# Hydrogenase maturation protease and a 90-residue minibinder: a case study in molecular recognition

Target, bacterial hydrogenase maturation protease: MIAVVACGNPNRSDDGAGLAVLQLLKTRRLGQDPDVRLLDAGTDGMAAMFAARGCRTLIIIDACRSGSAPGAIFEVPGSELTQRYEPGLNLHDFRWDHALFAGKSIFREAFPDDIVVFLIEAKQFDLGLSLSDAVSGAVSKATDRIEGIVQIRLSCMSRG
Starting design, the binder: MLRFEDFDFDFDFDDFFGDDFDGGMLLAVKIDKDPFLFFPFYTEQYEEFALKFFERFVSYAKEDKDHKYTVFLINIDAKDATDVYKVDIN

The two are predicted to dock like this:
Amino acid sequence: MIAVVACGNPNRSDDGAGLAVLQLLKTRRLGQDPDVRLLDAGTDGMAAMFAARGCRTLIIIDACRSGSAPGAIFEVPGSELTQRYEPGLNLHDFRWDHALFAGKSIFREAFPDDIVVFLIEAKQFDLGLSLSDAVSGAVSKATDRIEGIVQIRLSCMSRG
Amino acid sequence: MLRFEDFDFDFDFDDFFGDDFDGGMLLAVKIDKDPFLFFPFYTEQYEEFALKFFERFVSYAKEDKDHKYTVFLINIDAKDATDVYKVDIN
């Protein structure tokens, strides 16, 4: 089982990038594969945590603001982005990065070790339903890259 | 409300918590036949978060119909439980 989890709030402009990638992936051949789970977790780290349980691979898709050019795509191992809880954390701030920590702690060997995070550099997070042009272009590129990763993972599973 | 003595703590809390645990809440999760796994919420500001986390966790666990869950949220003071919340799921 491969989990592909979109994160972010689609009512906040470029924060809808993950969902946009997910929607395009649903139109691809992998969207019909019983070994592929496509989930929109929104802003809920708990949803992401449960979607990953029992999977061999977890792919997370989210937007970021890092000061890079809008539309930049970062492909990062999940181990580099796992976030332990800090005192004072509210549940609405419990996102996928905290879910990587909590999920490994609670589900142990049922939580995937193969974790890849795609971050798309946002132009802005203002209230709105539209992606910026730069992020829209990045969504297409990220979709193609993620499809390739999923196909490689699926071919490895079928060899066993 | 369950009491600490209603929950069998055969598990070694000292080994898990270490010396820097000065009180808090503990999420204890058993899935199917697997041993209990523990997730701590430190500091007194965590209580609201831990309760909401527990409720949300239980909500998602109820949708996971292929697995049986036993979930506790335990208030720990000086390694004694003072309040216990328990849900058996599926």
């Amino acid at each position: 089982m491969i989990a592909v989890v979109a994160c972010g709030n689609p009512n906040r402009s470029d924060d809808g990038a993950g969902l946009a990638v997910l929607q395009l992936l649903k139109t691809r051949r992998l969207g019909q594969d019983p070994d592929v789970r496509l989930l929109d977790a929104g802003t809920d780290g708990m949803a992401a945590m449960f979607a990953a349980r029992g999977c061999r691979t977890l792919i997370i898709i989210d937007a970021c603001r890092s000061g890079s050019a809008p539309g930049a795509i970062f492909e990062v191992p999940g181990s580099e982005l796992t976030q332990r809880y800090e005192p004072g954390l509210n549940l609405h701030d419990f996102r996928w990065d905290h879910a990587l920590f909590a999920g490994k702690s609670i589900f142990r060997e049922a939580f995937p070790d193969d974790i890849v995070v795609f971050l798309i550099e946002a132009k802005q997070f203002d209230l709105g339903l539209s992606l910026s042009d730069a992020v829209s272009g990045a969504v297409s590129k990220a979709t193609d890259r993620i499809e390739g990763i999923v196909q490689i993972r699926l071919s490895c599973m079928s060899r066993g | 409300m369950l009491r600490f003595e209603d929950f069998d703590f055969d598990f070694d809390f000292d080994d898990f918590f270490g010396d820097d645990f000065d009180g808090g809440m503990l999420l204890a999760v058993k899935i199917d036949k697997d041993p209990f796994l523990f997730f701590p919420f430190y500091t007194e500001q965590y209580e609201e978060f831990a309760l909401k986390f527990f409720e949300r966790f239980v909500s998602y666990a109820k949708e996971d119909k292929d697995h049986k869950y036993t979930v506790f949220l335990i208030n720990i003071d000086a390694k004694d439980a003072t309040d216990v919340y328990k849900v058996d799921i599926n």

The structures and binding effects described here were all computed, not measured, and should be read as predictions rather than laboratory findings.

1. Per the run, Val29→Ala, Phe57→Tyr and Ala61→Thr together appeared to compromise binding, by a large predicted margin against the starting design, which served as the first baseline. In that baseline, binder Val29 on strand 1 touched target Ile106, Phe57 on helix 2 filled a pocket of target Met46, Met49, Phe50, Ile106 and Phe107, and Ala61 lay against target Phe50. The candidate gave no reliable placement, so its new contacts are unknown. One plausible reason is that a smaller Ala and two added hydroxyls suited these greasy surroundings poorly, but the three changes cannot be separated. The baseline stood.

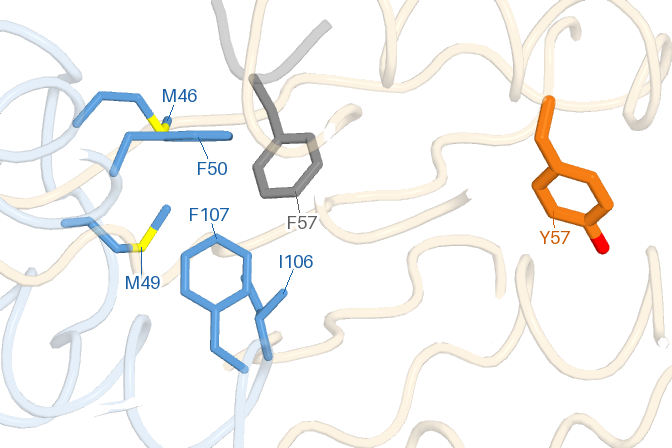
Binder Phe57→Tyr, laid onto the earlier design's pose, near target Met46, Met49, Phe50, Ile106 and Phe107; the old side chain is gray, the new one orange and the target's residues blue. The close-ups each come from a single predicted structure, whose polar contacts are dashed; some don't hold up in repeat predictions, and the text doesn't count them.

2. The way I see it, Phe39→Leu, Phe53→Tyr and Tyr69→Ala were together a loss for binding, and a large one as predicted. Binder Phe39, on strand 2, had covered target Tyr85, Phe101, Ala102, Ser105 and Ile106. Phe53, on helix 2, had sat against target Met46, Phe94 and Ile106, while Tyr69, on strand 3, had met target Phe50. Again the model could not place the candidate with confidence. All three substitutions altered aromatic residues in contact with the target, which may have cost apolar packing, though no single one can be blamed. The baseline was kept.

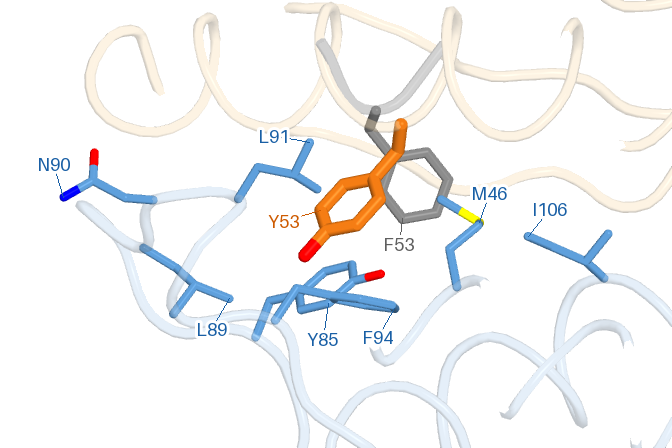
Binder Phe53→Tyr, laid onto the earlier design's pose, with target Met46, Tyr85, Leu89, Asn90, Leu91, Phe94 and Ile106.

3. The model suggested that Leu37→Phe, Lys52→Ser and Asn75→Phe together left affinity for the target higher than before, a plain gain. On strand 2, binder Leu37 had touched only target Arg108; Phe37 also reached Ser105 and Ile106. Ser52, on helix 2, kept the contact with target Leu91 that Lys52 had made, and position 75, on strand 3, had no steady target contact either way. Neighboring Phe39 gave up Ala102, Ser105 and Ile106, while Phe53 gained Ala102. The larger aromatic ring at position 37 may have helped, but the shares of the three changes are unknown. This candidate became the baseline.

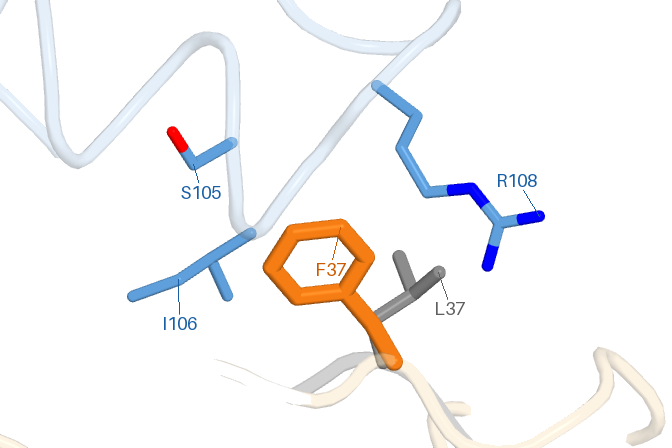
Binder Leu37→Phe beside target Ser105, Ile106 and Arg108.

4. Per the run, Phe39→Tyr and Arg56→Phe together appeared to compromise binding, a plain predicted loss. Binder Tyr39, on strand 2, kept target Phe101 but lost Tyr85. On helix 2, Arg56 had formed a salt bridge with target Asp44 and packed against Met46 and Leu91; Phe56 retained only Leu91. New contacts from binder Tyr46 to target Leu89 and from Phe49 to Asn90 did not offset the loss. Phe cannot replace the positive charge that Arg offered to an acidic Asp, a likely part of the cost, although Phe39→Tyr came with it. The baseline was unchanged.

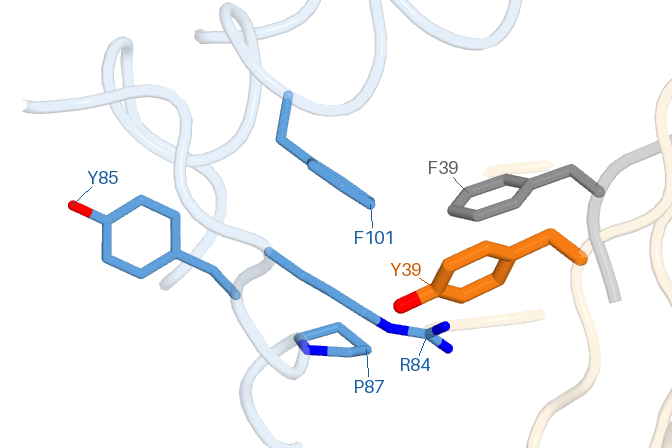
Binder Phe39→Tyr with target Arg84, Tyr85, Pro87 and Phe101.

5. The way I see it, Val29→Ala and Pro35→His were together a loss for binding, again a large one by prediction. Binder Val29, on strand 1, had rested on target Ile106, and Pro35, in a loop, had only grazed target Arg108. No trustworthy placement emerged, so what either new residue would touch is unknown. Ala offers less apolar surface than Val to Ile106, which may have contributed, but the pair cannot be untangled. The baseline remained in place.

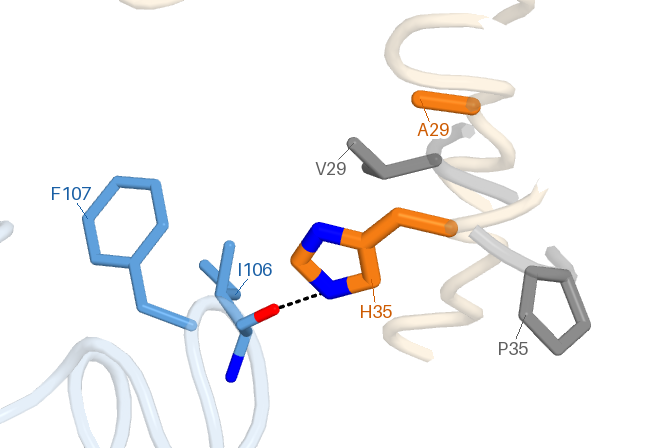
Binder Val29→Ala and Pro35→His, with target Ile106 and Phe107.

6. The model suggested that Phe37→Ser left affinity for the target higher than before, and by a large margin. On binder strand 2, Phe37 had covered target Ser105, Ile106 and Arg108. Ser37 gave up the contacts with Ser105 and Arg108 but kept Ile106, and its side chain hydrogen-bonded to that residue's backbone. Binder Phe39 also regained target Ala102 and Ile106. As this was the only substitution, the gain belongs to it; a small polar side chain probably suited a spot beside exposed backbone better than a bulky ring. This candidate became the baseline.

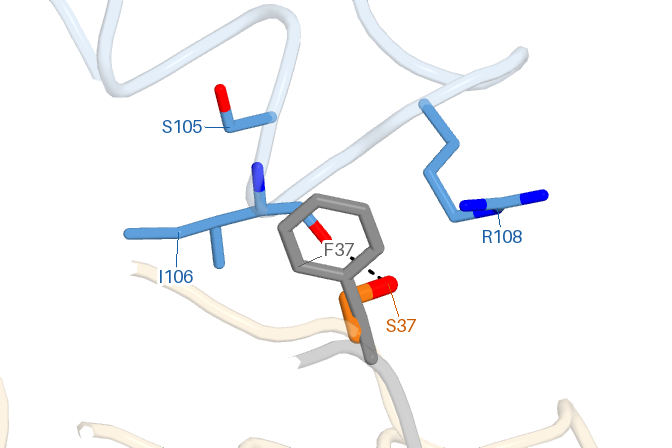
Binder Phe37→Ser beside target Ser105, Ile106 and Arg108.

7. Per the run, Phe39→Leu and Tyr42→Arg together appeared to be neutral, with predicted binding about where it had been. On strand 2, binder Leu39 kept target Phe101 and Ala102 but lost Tyr85 and Ile106. Position 42, in a loop, had no steady target contact before or after. Elsewhere, binder Phe49 lost target Tyr85 and Ala61 lost Phe50, while Tyr69 gained a hydrogen bond to target Arg53. Leu is smaller than Phe but still apolar, which may be why the exchange was tolerated. With no gain to carry forward, the baseline stayed.

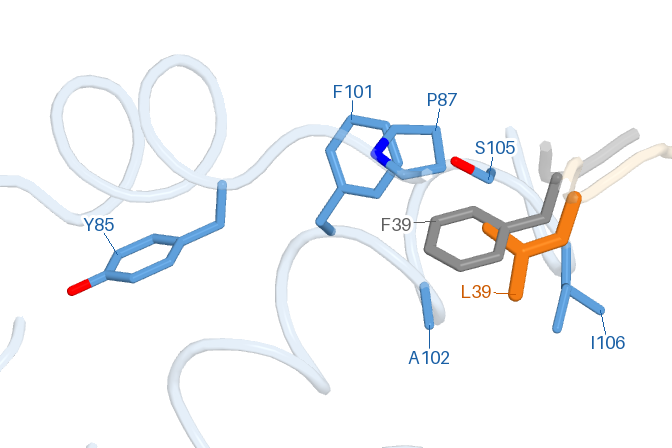
Binder Phe39→Leu with target Tyr85, Pro87, Phe101, Ala102, Ser105 and Ile106.

8. The way I see it, Phe41→Tyr was a loss for binding, a plain one as predicted. Binder Phe41, on strand 2, had made only light contact with target Tyr85, and Tyr41 made no steady contact at all. Binder Phe39 and Phe49 also lost Tyr85, and Tyr46 lost target Pro87. Phe49 picked up target His92 and Tyr69 a hydrogen bond to Arg53, without making up the difference. The substitution stood alone, so the added hydroxyl is the likely source of the trouble, perhaps by disfavoring an apolar setting. The baseline was retained.

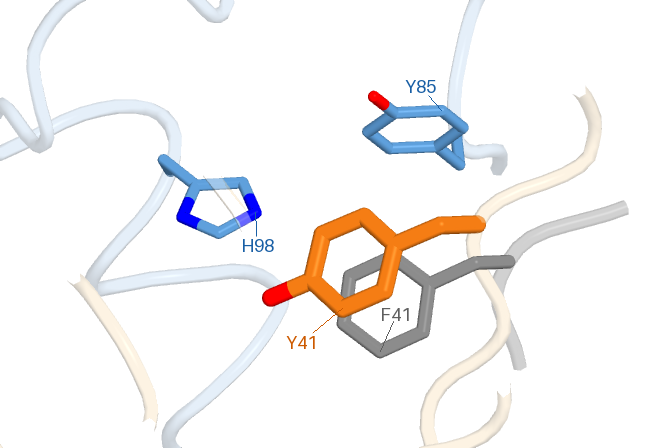
Binder Phe41→Tyr with target Tyr85 and His98.

9. The model suggested that Phe38→His and Phe39→Leu together left affinity for the target higher than before, a plain gain. Both positions lie on binder strand 2. His38, like Phe38, only brushed target Ser105. Leu39 held target Tyr85, Ala102 and Ile106 but gave up Phe101, and binder Ala61 lost target Phe50. The contacts do not explain the gain, since the listed changes were all losses, and the two substitutions were not tested apart. This candidate became the baseline.

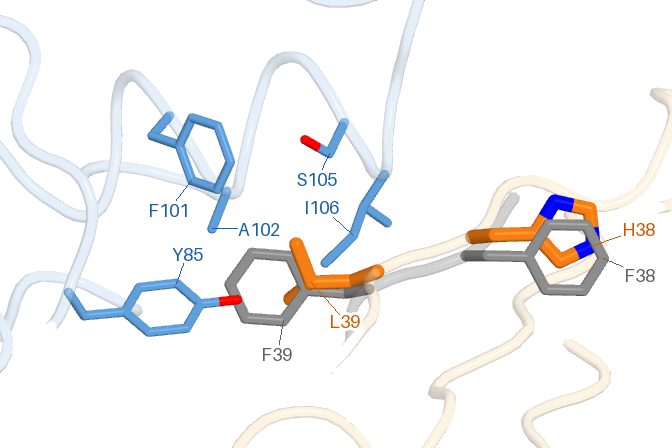
Binder Phe38→His and Phe39→Leu with target Tyr85, Phe101, Ala102, Ser105 and Ile106.

10. Per the run, Phe36→Met, Phe49→Tyr and Tyr60→Ser together appeared to compromise binding, a plain predicted loss. In a loop, Met36 made a hydrogen bond to target Arg108 through its own backbone. On helix 2, Phe49 had packed against target Tyr85, Leu89, Leu91 and Phe94; Tyr49 met only Pro87 and Leu91. Tyr60 had hydrogen-bonded to target Asp44 and covered Met46, Ala47 and Phe50, of which Ser60 kept only Phe50. A new salt bridge from binder Asp64 to target Arg53 was not enough. Ser is far smaller than Tyr, a probable contributor, but the blame is shared. The baseline held.

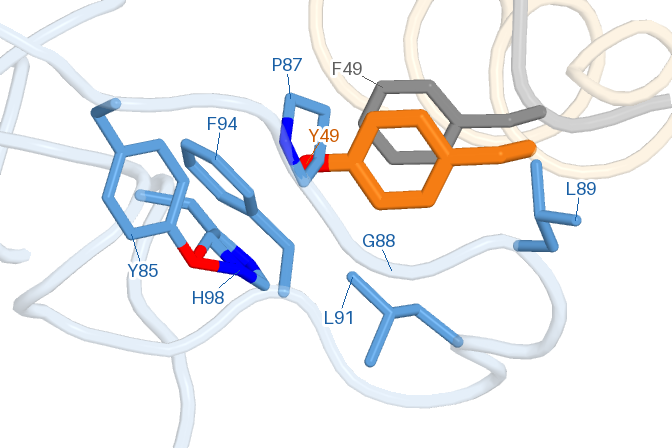
Binder Phe49→Tyr with target Tyr85, Pro87, Gly88, Leu89, Leu91, Phe94 and His98.

11. The way I see it, Ile31→Val and Tyr60→Phe were together a loss for binding, plain in the prediction. Binder Ile31, on strand 1, had packed against target Arg53 and Phe107; Val31 only skimmed Arg53. On helix 2, Phe60 preserved the packing on target Met46, Ala47 and Phe50 but lost the hydrogen bond to Asp44. Phe has no hydroxyl with which to make that bond, a likely cost, though the smaller Val may also have mattered. The baseline did not change.

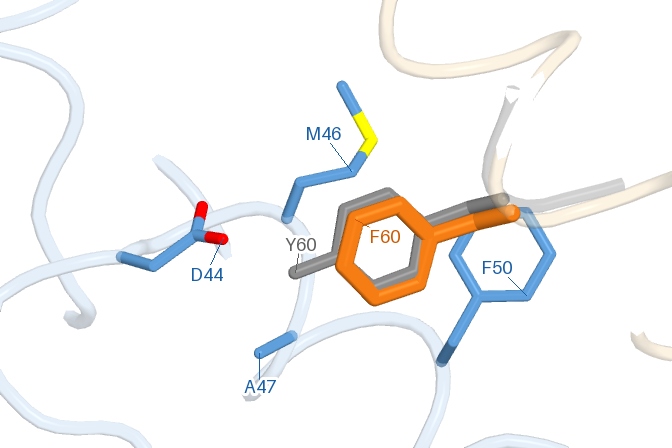
Binder Tyr60→Phe with target Asp44, Met46, Ala47 and Phe50.

12. The model suggested that Leu39→Asn and Phe57→Gln together left affinity for the target lower than before, by a large margin. Binder Leu39, on strand 2, had packed against target Tyr85, Ala102 and Ile106. Phe57, on helix 2, had occupied the pocket of Met46, Met49, Phe50, Ile106 and Phe107. No dependable placement resulted. Both substitutions put polar amides where apolar side chains had met mostly apolar neighbors, a reasonable explanation for the pair but not for either alone. The baseline was kept.

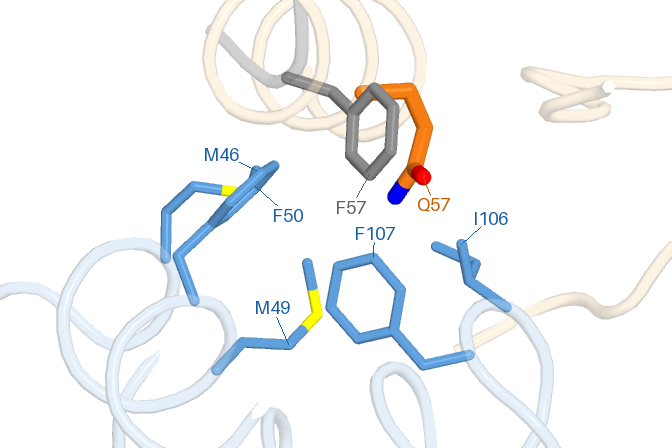
Binder Phe57→Gln, laid onto the earlier design's pose, with target Met46, Met49, Phe50, Ile106 and Phe107.

13. Per the run, Ile31→Val, Phe49→Ile and Tyr60→Phe together appeared to compromise binding, and severely so by prediction. Val31 kept target Phe107 but lost Arg53, and Phe60 again kept its packing without the hydrogen bond to Asp44. On helix 2, Ile49 held target Leu91 and gained His92 but lost Tyr85, Leu89 and Phe94. Candidate 11 had carried the other two substitutions with a smaller predicted loss, so Phe49→Ile probably added to the damage; Ile lacks the aromatic ring. The baseline survived.

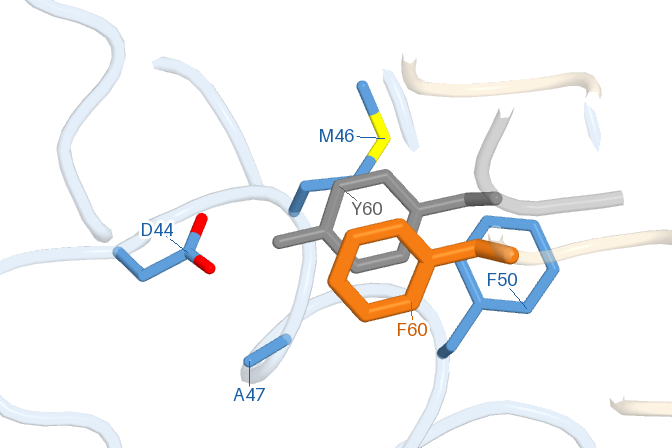
Binder Tyr60→Phe, in the candidate with Ile31→Val and Phe49→Ile, with target Asp44, Met46, Ala47 and Phe50.

14. The way I see it, Phe49→Leu, Phe53→Thr and Tyr60→Asp were together a loss for binding, a large one as modelled. These helix 2 residues had covered much of the target surface: Phe49 and Phe53 both met target Leu91 and Phe94, and Tyr60 hydrogen-bonded to Asp44. The candidate adopted a different pose in which none of the three kept a steady target contact. Losing two aromatic rings and placing an acidic Asp where Tyr had faced acidic Asp44 may have undermined the original arrangement, but the shares are unresolved. The baseline stayed.

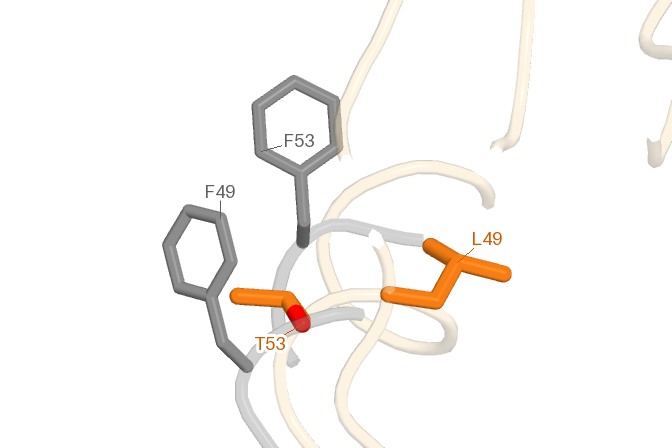
Binder Phe49→Leu and Phe53→Thr, with the old binder laid onto the new pose and no target residue close enough to draw.

15. The model suggested that Tyr42→Arg, Tyr46→Gly and Glu55→Asp together left affinity for the target lower than before, a plain loss. Positions 42 and 55 had no steady target contact before or after. At the helix 2 position 46, Tyr had packed against target Tyr85, Glu86 and Pro87, and its side chain had hydrogen-bonded to the backbone of Tyr85; Gly46 kept none of this. Gly has no side chain to do that work, making it the likeliest culprit, though not an isolated one. The baseline was left as it was.

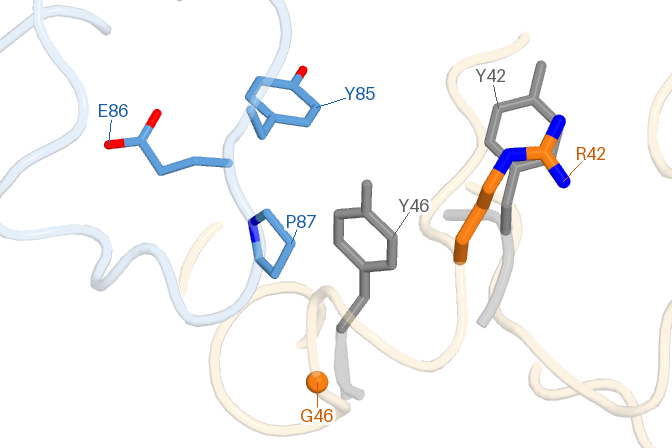
Binder Tyr42→Arg and Tyr46→Gly with target Tyr85, Glu86 and Pro87.

16. Per the run, Ser37→Val appeared to compromise binding, by a large predicted margin. On binder strand 2, Val37 still touched target Ile106 but lost Arg108 and the side-chain hydrogen bond to the Ile106 backbone. Binder Leu27 lost target Ile106, and Leu39 and Phe41 lost Tyr85. New polar links from binder Asp64 and Tyr69 to target Arg53 did not compensate. With only one substitution, the loss can be assigned to it; an apolar Val side chain cannot form the hydrogen bond that Ser made. The baseline stood.

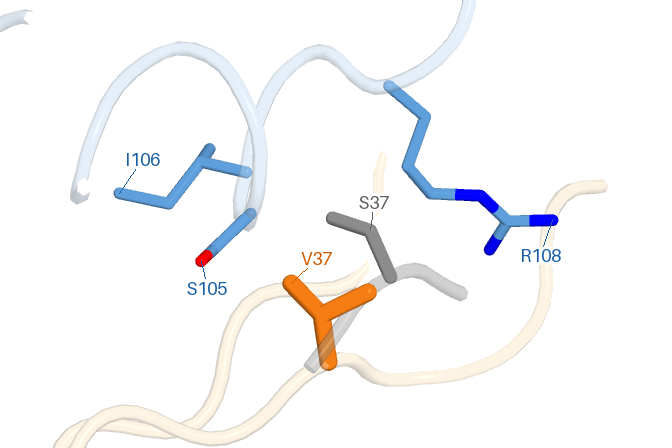
Binder Ser37→Val beside target Ser105, Ile106 and Arg108.

17. The way I see it, Pro35→Leu and His38→Gln were together a loss for binding, once more a large one in the prediction. Loop residue Pro35 had barely met target Arg108, and His38, on strand 2, had barely met Ser105; their replacements had no steady contact. The pose shifted: binder Phe4 moved onto target Pro87, Phe94 and Phe101, while Val29 lost Ile106 and Ile31 lost Arg53 and Phe107. Such slight original contacts do not explain so large an effect. The baseline was not replaced.

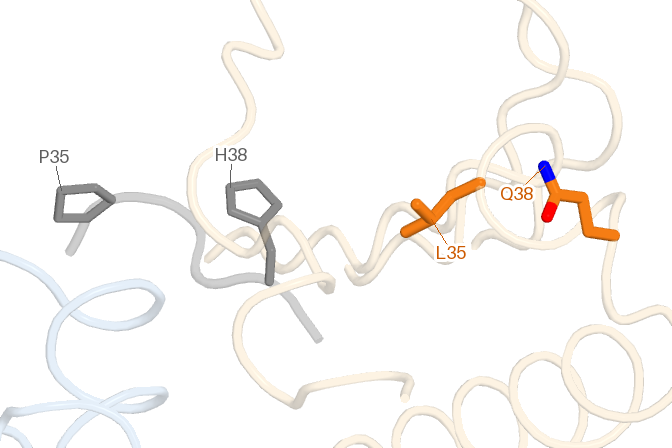
Binder Pro35→Leu and His38→Gln, with the old binder laid onto the new pose and no target residue close enough to draw.

Overall best design, the candidate from paragraph 9: MLRFEDFDFDFDFDDFFGDDFDGGMLLAVKIDKDPFSHLPFYTEQYEEFALSFFERFVSYAKEDKDHKYTVFLIFIDAKDATDVYKVDIN

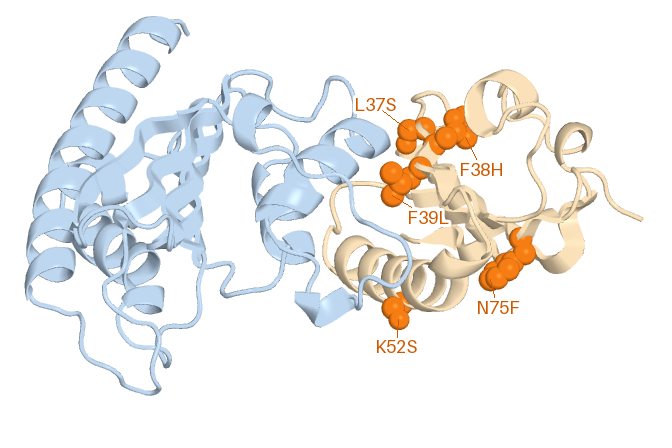
The whole final complex, with the target pale blue, the binder pale orange and the side chains that differ from the start shown as orange spheres.

This design was predicted to bind far better than the starting one. It differs by Ser37, His38, Leu39, Ser52 and Phe75.

What this target wants from a binder, as far as the predictions favor anything, is an apolar surface with a few well-placed polar groups. The clearest lesson is at position 37, where two single substitutions favored Ser, able to hydrogen-bond to the backbone of target Ile106, over Phe and Val. At position 41, a single substitution favored Phe over Tyr.

Elsewhere the evidence came from combined changes and is less certain. On helix 2, the predictions favored keeping Phe at 49, 53 and 57 against the target's apolar patch; every candidate that replaced one of them fared worse. They also favored Tyr60 and Arg56, which answer target Asp44 with a hydrogen bond and a salt bridge, and Tyr46, which covers Tyr85, Glu86 and Pro87. On the strands, Val29 and Ile31 were best left as full-sized apolar residues, while position 39 accepted Leu in place of Phe but fared poorly in the candidates that carried Tyr or Asn.

The things to avoid, then, are polar groups set into the apolar patch, trimmed side chains where packing is broad, and the loss of partners for Asp44. Pro35 and His38 also deserve caution: they touch the target only lightly, yet replacing them together was predicted to be costly, for reasons the contacts do not show.